Side-chain changes in a minibinder against a DUF4253 domain-containing protein

The target was a DUF4253 domain-containing protein from Gammaproteobacteria. Its site combined a strand and the loop following it with a helix bearing aromatic and charged side chains.

Target sequence: MGLDIYFLSDDKNDIQDDINEKTQVGYFRKINSLFNWVNINVQSIENCTTILIPKDVLIKLSSILDELTPDNCHKLFPTCDGFFFGSAEYDKYYWFDVEEVKNWLNGILNSFDFENQNLYFWAWW

Starting minibinder, 66 residues: SYDFAAMSREELLAFIRQVKAEHPALVQRYVKASGNPLLKAAKENPEELSDEELQEAAEFFYYKIL

Predicted starting complex, target first:
Amino acid sequence: MGLDIYFLSDDKNDIQDDINEKTQVGYFRKINSLFNWVNINVQSIENCTTILIPKDVLIKLSSILDELTPDNCHKLFPTCDGFFFGSAEYDKYYWFDVEEVKNWLNGILNSFDFENQNLYFWAWW
Amino acid sequence: SYDFAAMSREELLAFIRQVKAEHPALVQRYVKASGNPLLKAAKENPEELSDEELQEAAEFFYYKIL
Repeated sequence: MGLDIYFLSDDKNDIQDDINEKTQVGYFRKINSLFNWVNINVQSIENCTTILIPKDVLIKLSSILDELTPDNCHKLFPTCDGFFFGSAEYDKYYWFDVEEVKNWLNGILNSFDFENQNLYFWAWW
Repeated sequence: SYDFAAMSREELLAFIRQVKAEHPALVQRYVKASGNPLLKAAKENPEELSDEELQEAAEFFYYKIL
């Protein structure tokens, strides 16, 4: 039991209606702050629902994560409660999660072809 | 709940092996996605880890898998 987050892709000229046919380009386990970010900054998340992710949102997220400190993280990248997903504390696991997301963002922003491909968020819990 | 700091090396190894046995696909998926060398070692060769590394790996397995 717990929150799984998938980032999926397809080509803009070959959209895959079945999520199982989309290409997985990211996976995160129980990173509730990332869930919370998408819920607030992109759209309200419903279980097992595909959300299109614009490049500009990821650029904003990357900028915020680069500025995180222990003093500002509760404002800039807050945790959320209510998912079967481990701690909502700002502890060492939160900071491991931040680094995991930052590393993925760097890869996507450097190599993903937003001009010809769509990027999607999909989560279940 | 678990007090991982109070567990012996043998208890930590048993916990890690139990999580791997009960949740093999999820352990594989999470360890791969995390990119964390400690967790990779815990999955593949936990007996090569120090007591401190075993405690940390067990905590990750508890919080992320369970």

All structures and outcomes here were computed predictions, and none was measured experimentally. At the start, binder helix 2 lay against the strand, with binder L26 and Y30 on target R29, and binder R29 and A33 on target Y27. In binder helix 4, E59, F60 and Y63 met the target patch of K92, Y93 and F96. Binder K64 paired with target D97 and hydrogen-bonded to the backbone of target R29 and K30. Each step changed the best design so far, the incumbent, and was compared with it; changes always refer to binder residues.

Step 1. F60L/Y63R, in helix 4, scored above the starting design and became the incumbent. Binder L60 kept the contacts with target Y93 and F96. Binder R63 still rested on target Y93, while adding a salt bridge to target D91 and a backbone hydrogen bond to target K30. The new charge pair may have helped, but neither change was tested alone.

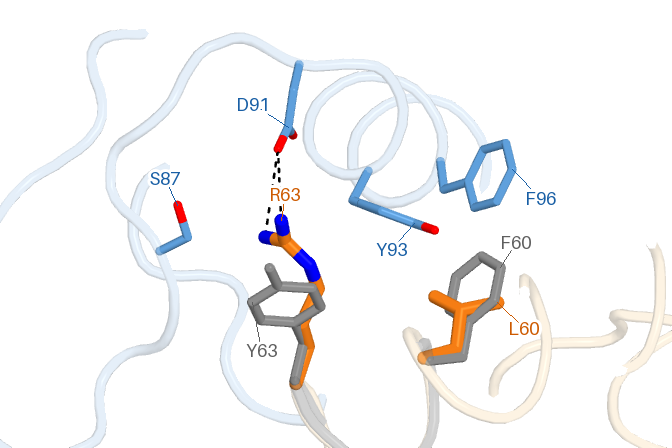
F60L/Y63R near target D91, Y93 and F96, with old side chains in gray, new ones in orange and target residues in blue. Each close-up shows one of several predicted models, with close polar atoms joined by dashes; only those that persist from model to model count as bonds in the text.

Step 2. S34F/L66Q ranked far lower than the incumbent. Binder S34, in helix 2, had only grazed target E100, as the terminal binder L66 had grazed target K30. The variant could not be placed reliably, so no new contacts explained the loss, although a bulky ring may have fitted poorly beside the target glutamate.

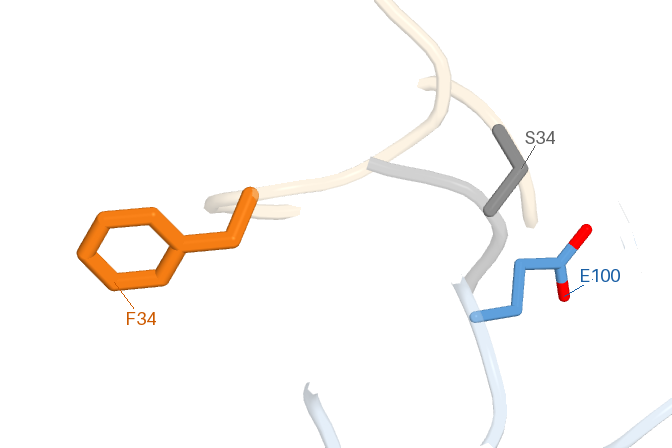
S34F near target E100, with the variant superposed on the earlier design's pose.

Step 3. Y30L/A33F, in helix 2, was computed to be unfavorable. Binder F33 reached target Q24 as well as Y27, but binder L30 made only marginal contact where tyrosine had lain against target R29. Binder K64 also lost its packing there. A flat ring suits an arginine side chain, and its removal may have outweighed the added contact.

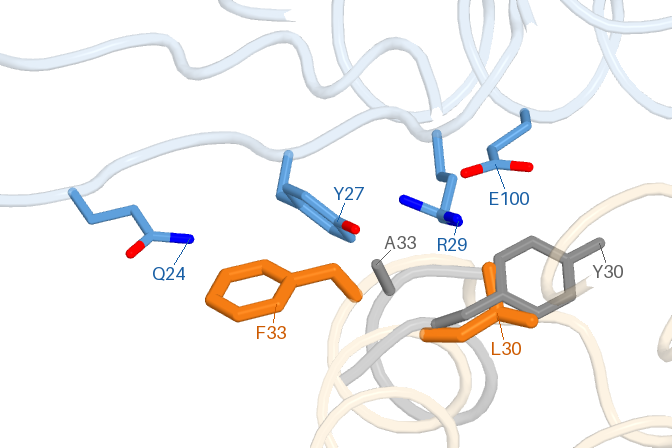
Y30L/A33F beside target Q24, Y27, R29 and E100.

Step 4. With Y30M/S34Q, the modelled interface deteriorated sharply. Binder Q34 gained packing and a hydrogen bond with target E100, whereas binder M30 only brushed target Y27 and R29. Like leucine, methionine failed to reproduce the tyrosine contact, suggesting that hydrophobicity alone was insufficient at position 30, though the larger residue at 34 may also have been costly.

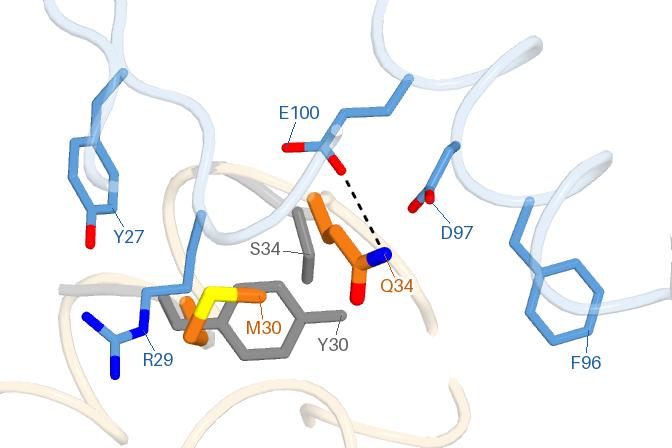
Y30M/S34Q with target Y27, R29, F96 and E100.

Step 5. The K64E/L66A variant was predicted to bind far worse and had no dependable pose. Binder K64 had linked both parts of the site, contacting the backbone of target R29 and K30 and the carboxylate of target D97. Glutamate would be expected to repel that carboxylate, a likelier cause than shortening the peripheral binder L66.

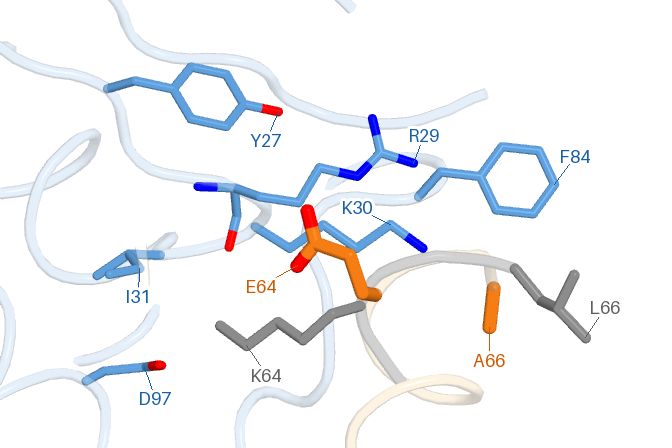
K64E/L66A overlaid on the earlier design's pose, near target R29, K30, I31 and D97.

Step 6. S34Y/L60V scored far below the incumbent. Binder Y34 reached target F28, E100 and the backbone of target R29. However, the shorter binder V60 kept target Y93 but lost F96, and binder K64 no longer lay against target R29. Reduced cover of the aromatic patch, crowding by the tyrosine, or both could have been responsible.

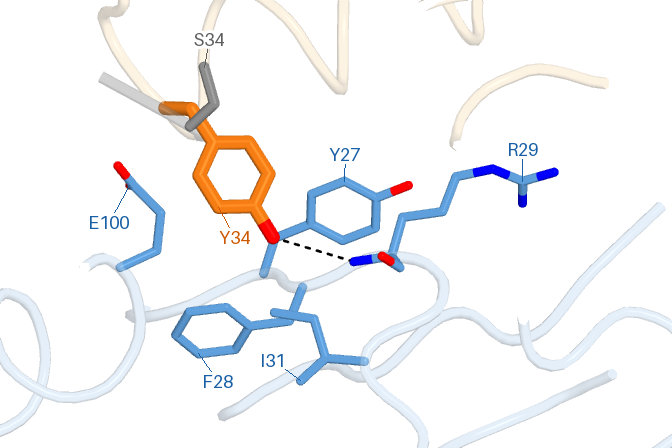
S34Y among target Y27, F28, R29 and E100.

Step 7. L60I/I65D, in helix 4, ranked lower. Binder I60 still touched target Y93 and F96, and binder D65 kept its backbone bond to target R29 while adding a salt bridge to target K30. Binder Y30 also gained a hydrogen bond to target E100. These contacts did not explain the decline; one possibility is that both new residues favor helices less than those they replaced.

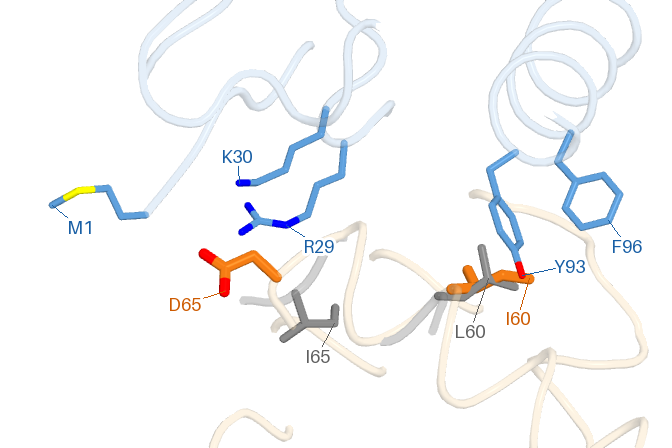
L60I/I65D with target R29, K30, Y93 and F96.

Step 8. The modelled interface deteriorated with L60D/R63H. Binder D60 scarcely reached target Y93 and F96, and binder E56 lost its contact with the latter. Binder H63 stayed on target Y93 but lacked the salt bridge to target D91. A short carboxylate is a poor partner for aromatic rings, so either lost packing or the lost charge pair could have contributed.

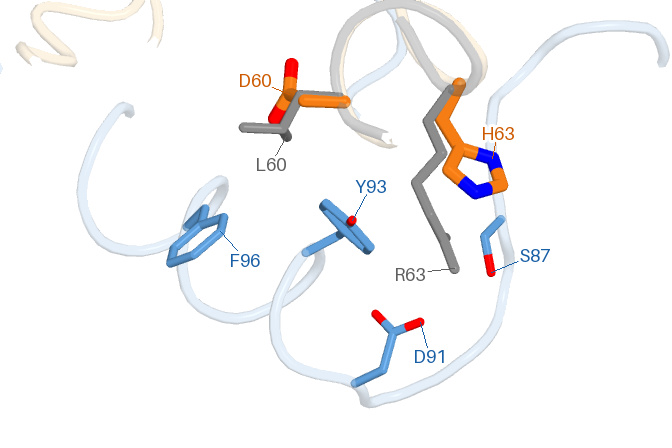
L60D/R63H beside target D91, Y93 and F96.

Step 9. E56V/K64R, in helix 4, was computed to be strongly unfavorable. Binder V56 kept target F96 but gave up a salt bridge to target K92. Binder R64 still paired with target D97, yet its side chain bonded to the backbone of target Y93 instead of R29 and K30. Binder Y30 lost its packing on target R29, and binder E59 its hydrogen bond to target Y93. Lysine's geometry may therefore have mattered alongside its charge.

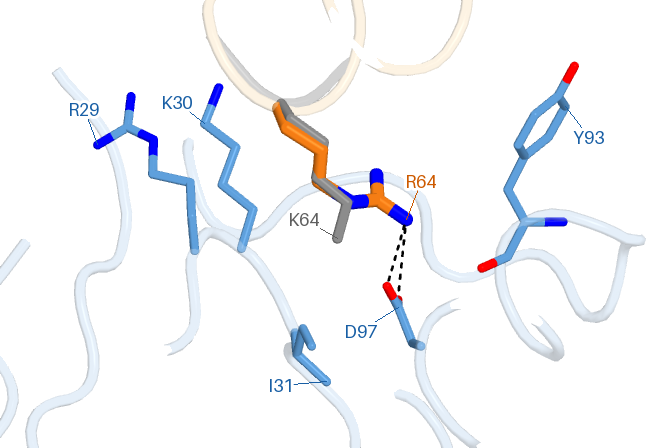
K64R among target R29, K30, Y93 and D97.

Step 10. L26E/E59M scored below the incumbent. In helix 2, binder E26 made no lasting contact where leucine had rested on target R29, and binder Y30 also lost that arginine. Binder M59 touched target Y93 without the former hydrogen bond, although binder E56 supplied one. An opposite charge apparently did not substitute for nonpolar contact with the arginine.

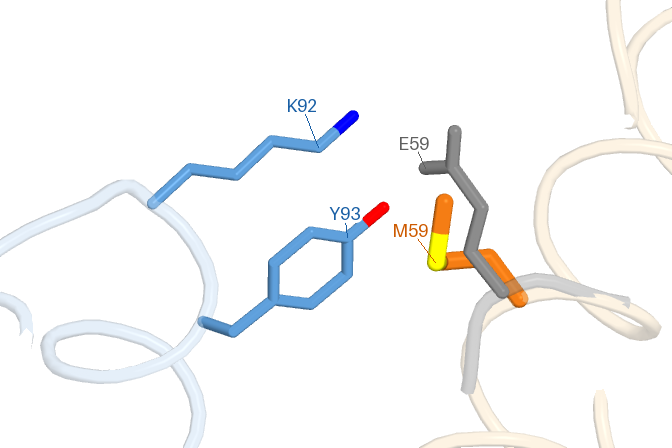
E59M next to target K92 and Y93.

Step 11. K40V/E56F ranked far higher and became the incumbent, carrying F60L/Y63R forward. Binder F56 exchanged the salt bridge to target K92 for packing across target K92, Y93 and F96. Binder N36 and L39 also closed onto target F96, and binder S34 gained a hydrogen bond to target E100. Fuller burial of the aromatic patch was the likeliest explanation. Binder position 40, in helix 3, had no persistent target contact before or after, but an indirect contribution could not be excluded.

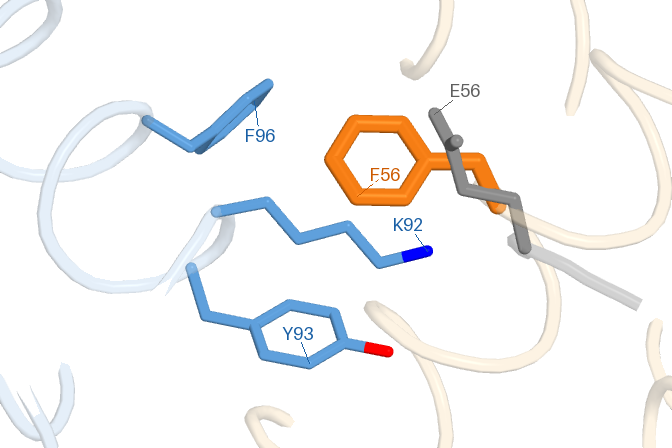
E56F beside target K92, Y93 and F96.

Step 12. R63M/L66V scored about level with the incumbent and was not adopted. Binder M63 preserved the packing on target Y93 and the backbone bond to target K30, while binder V66 had no stable contact. The incumbent's R63 no longer showed a salt bridge to target D91, which may explain why a long neutral side chain served similarly.

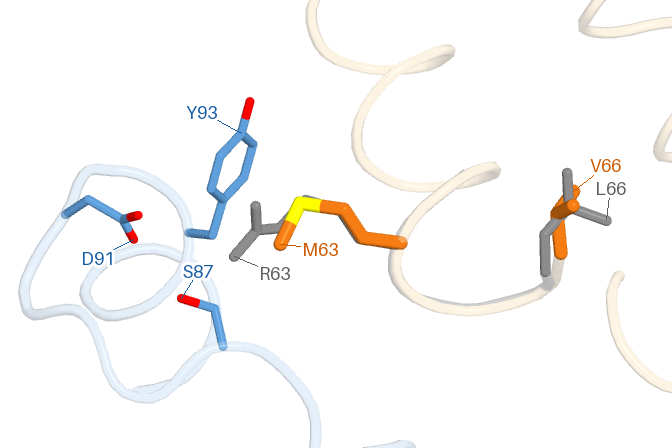
R63M/L66V with target S87, D91 and Y93.

Step 13. The F56D/R63E variant was predicted to bind much worse. Binder D56 formed a salt bridge to target K92 and a hydrogen bond to target Y93, but target F96 lost its contacts with binder positions 36, 39 and 56. Binder E63, an acid placed near target D91, kept only its backbone bond. The polar gains seemed a poor exchange for the lost packing.

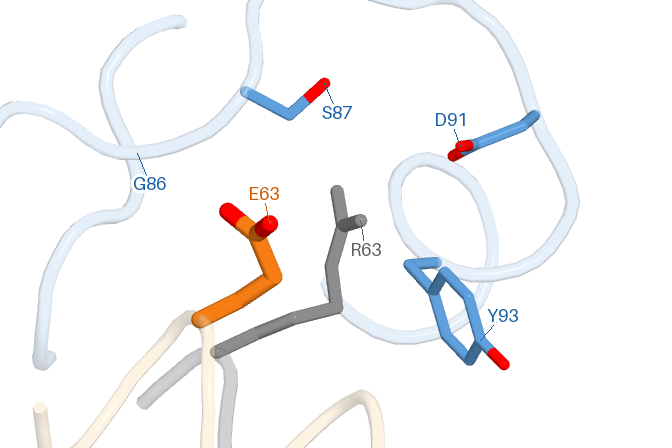
R63E near target S87, D91 and Y93.

Step 14. With F56Q/E59V, the modelled interface deteriorated greatly. Binder Q56 had no sustained contact, and binder V59 touched target Y93 without the hydrogen bond to it or the salt bridge to target K92. The pose shifted, bringing binder R29 into a pair with target D4 but also near the like-charged target R29. Helix 4 had plausibly lost contacts that set the binder's orientation.

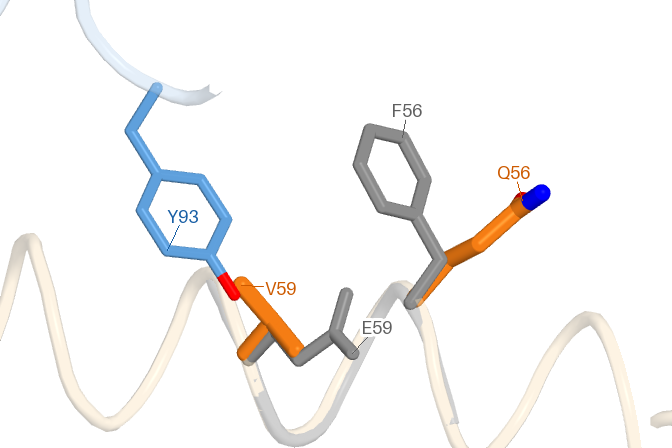
F56Q/E59V near target Y93, with the old binder superposed on the new pose.

Step 15. A33I/K64E ranked far lower, and no reliable pose emerged. Binder A33 had sat against target Y27, and binder K64 had paired with target D97. Both variants containing K64E had now behaved alike with different accompanying changes, which pointed to the charge reversal without excluding a cost from isoleucine.

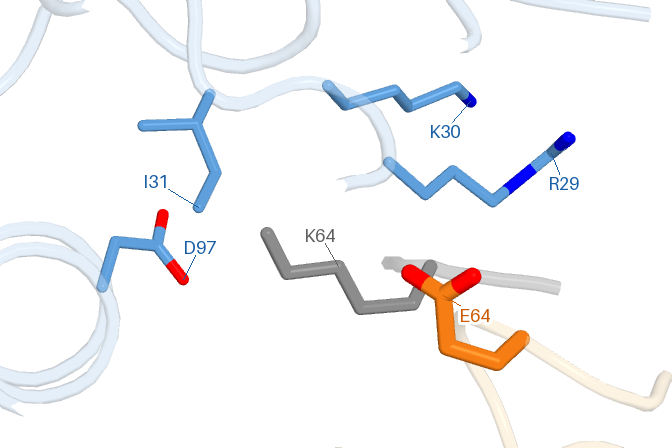
K64E with target R29, K30, I31 and D97.

Step 16. L26D/L60Y was computed to be highly unfavorable. Binder D26 left target R29 for a hydrogen bond to the backbone of target M1. Binder Y60 touched target Y93 as well as F96, but binder S34 lost its bond to target E100. As in step 10, an acid at position 26 sacrificed nonpolar contact, and the larger ring at 60 may also have disturbed the fit.

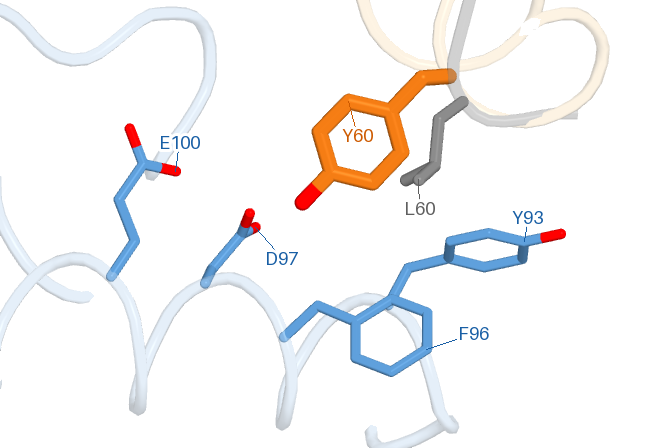
L60Y beside target Y93, F96, D97 and E100.

Step 17. S34Y/F56Y scored far below the incumbent. Binder Y34 spread over target Y27, F28 and E100, but lacked serine's hydrogen bond to the glutamate. Binder Y56 and L39 both lost target F96, and binder R63 lost its backbone bond to target K30. Bulk at position 34 may have displaced the binder, so the effect of the added hydroxyl at 56 remained unresolved.

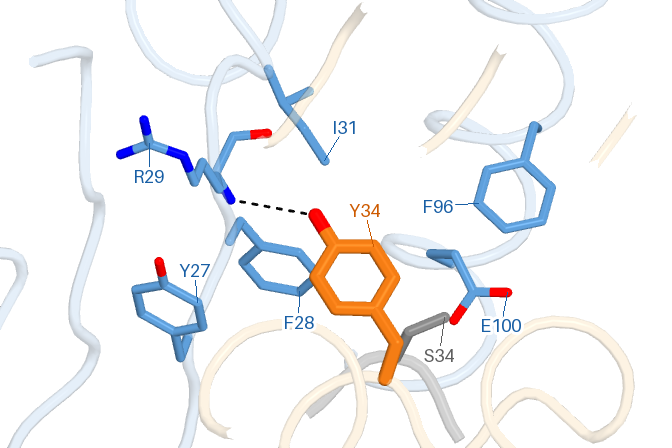
S34Y with target Y27, F28, R29, F96 and E100.

Step 18. R29K/F56R was predicted to bind far worse. Binder K29 stayed on target Y27 and added a hydrogen bond to target Y6, but binder R56 found no steady partner. Contacts from binder Y30, S34 and L39 were also lost. Arginine probably suited the aromatic patch poorly, particularly beside the positive target K92.

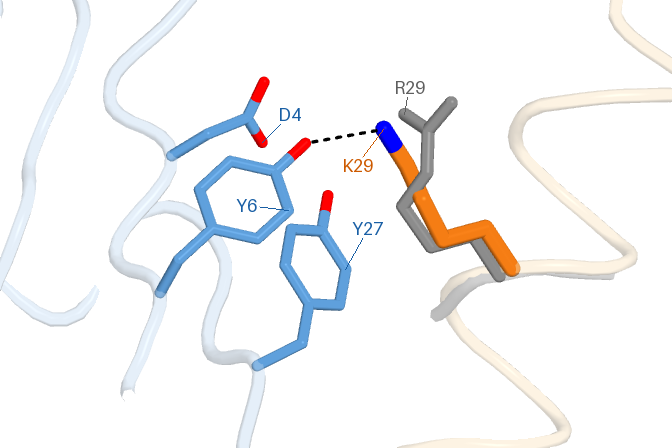
Binder R29K near target D4, Y6 and Y27.

The best design overall came from step 11. It carried K40V/E56F/F60L/Y63R, ranked far higher than the start and had a confidently predicted interface.

Final sequence: SYDFAAMSREELLAFIRQVKAEHPALVQRYVKASGNPLLVAAKENPEELSDEELQFAAELFYRKIL

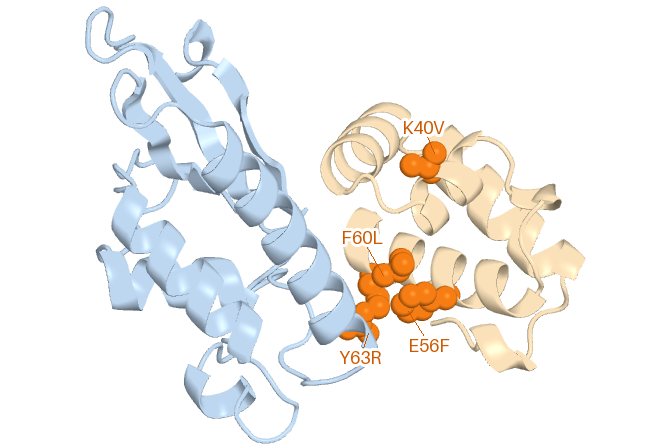
The whole final complex, with the target in pale blue, the binder in pale orange and the side chains changed from the start as orange spheres.

On the target helix, the predictions favored nonpolar cover of Y93 and F96. Binder F56 spanned this patch, supported by L60, N36 and L39, while binder E59 made polar contacts with target K92 and Y93. Binder position 63 accepted either arginine or methionine, both long enough to lie against target Y93. Between the helix and strand, lysine was favored at binder position 64, joining target D97 to the backbone of target R29.

Along binder helix 2, the predictions favored L26 and Y30 against target R29, binder R29 and A33 against target Y27, and a small hydrogen-bonding serine at 34 beside target E100. They disfavored larger residues at binder position 34, acids at 26, 60 or 64, charged or amide side chains at 56, and removal of the ring at 30. Because every change was made in a pair, these preferences remained inferences. Overall, the predictions favored keeping the target's aromatic patch and R29 covered over gaining hydrogen bonds or salt bridges at their expense.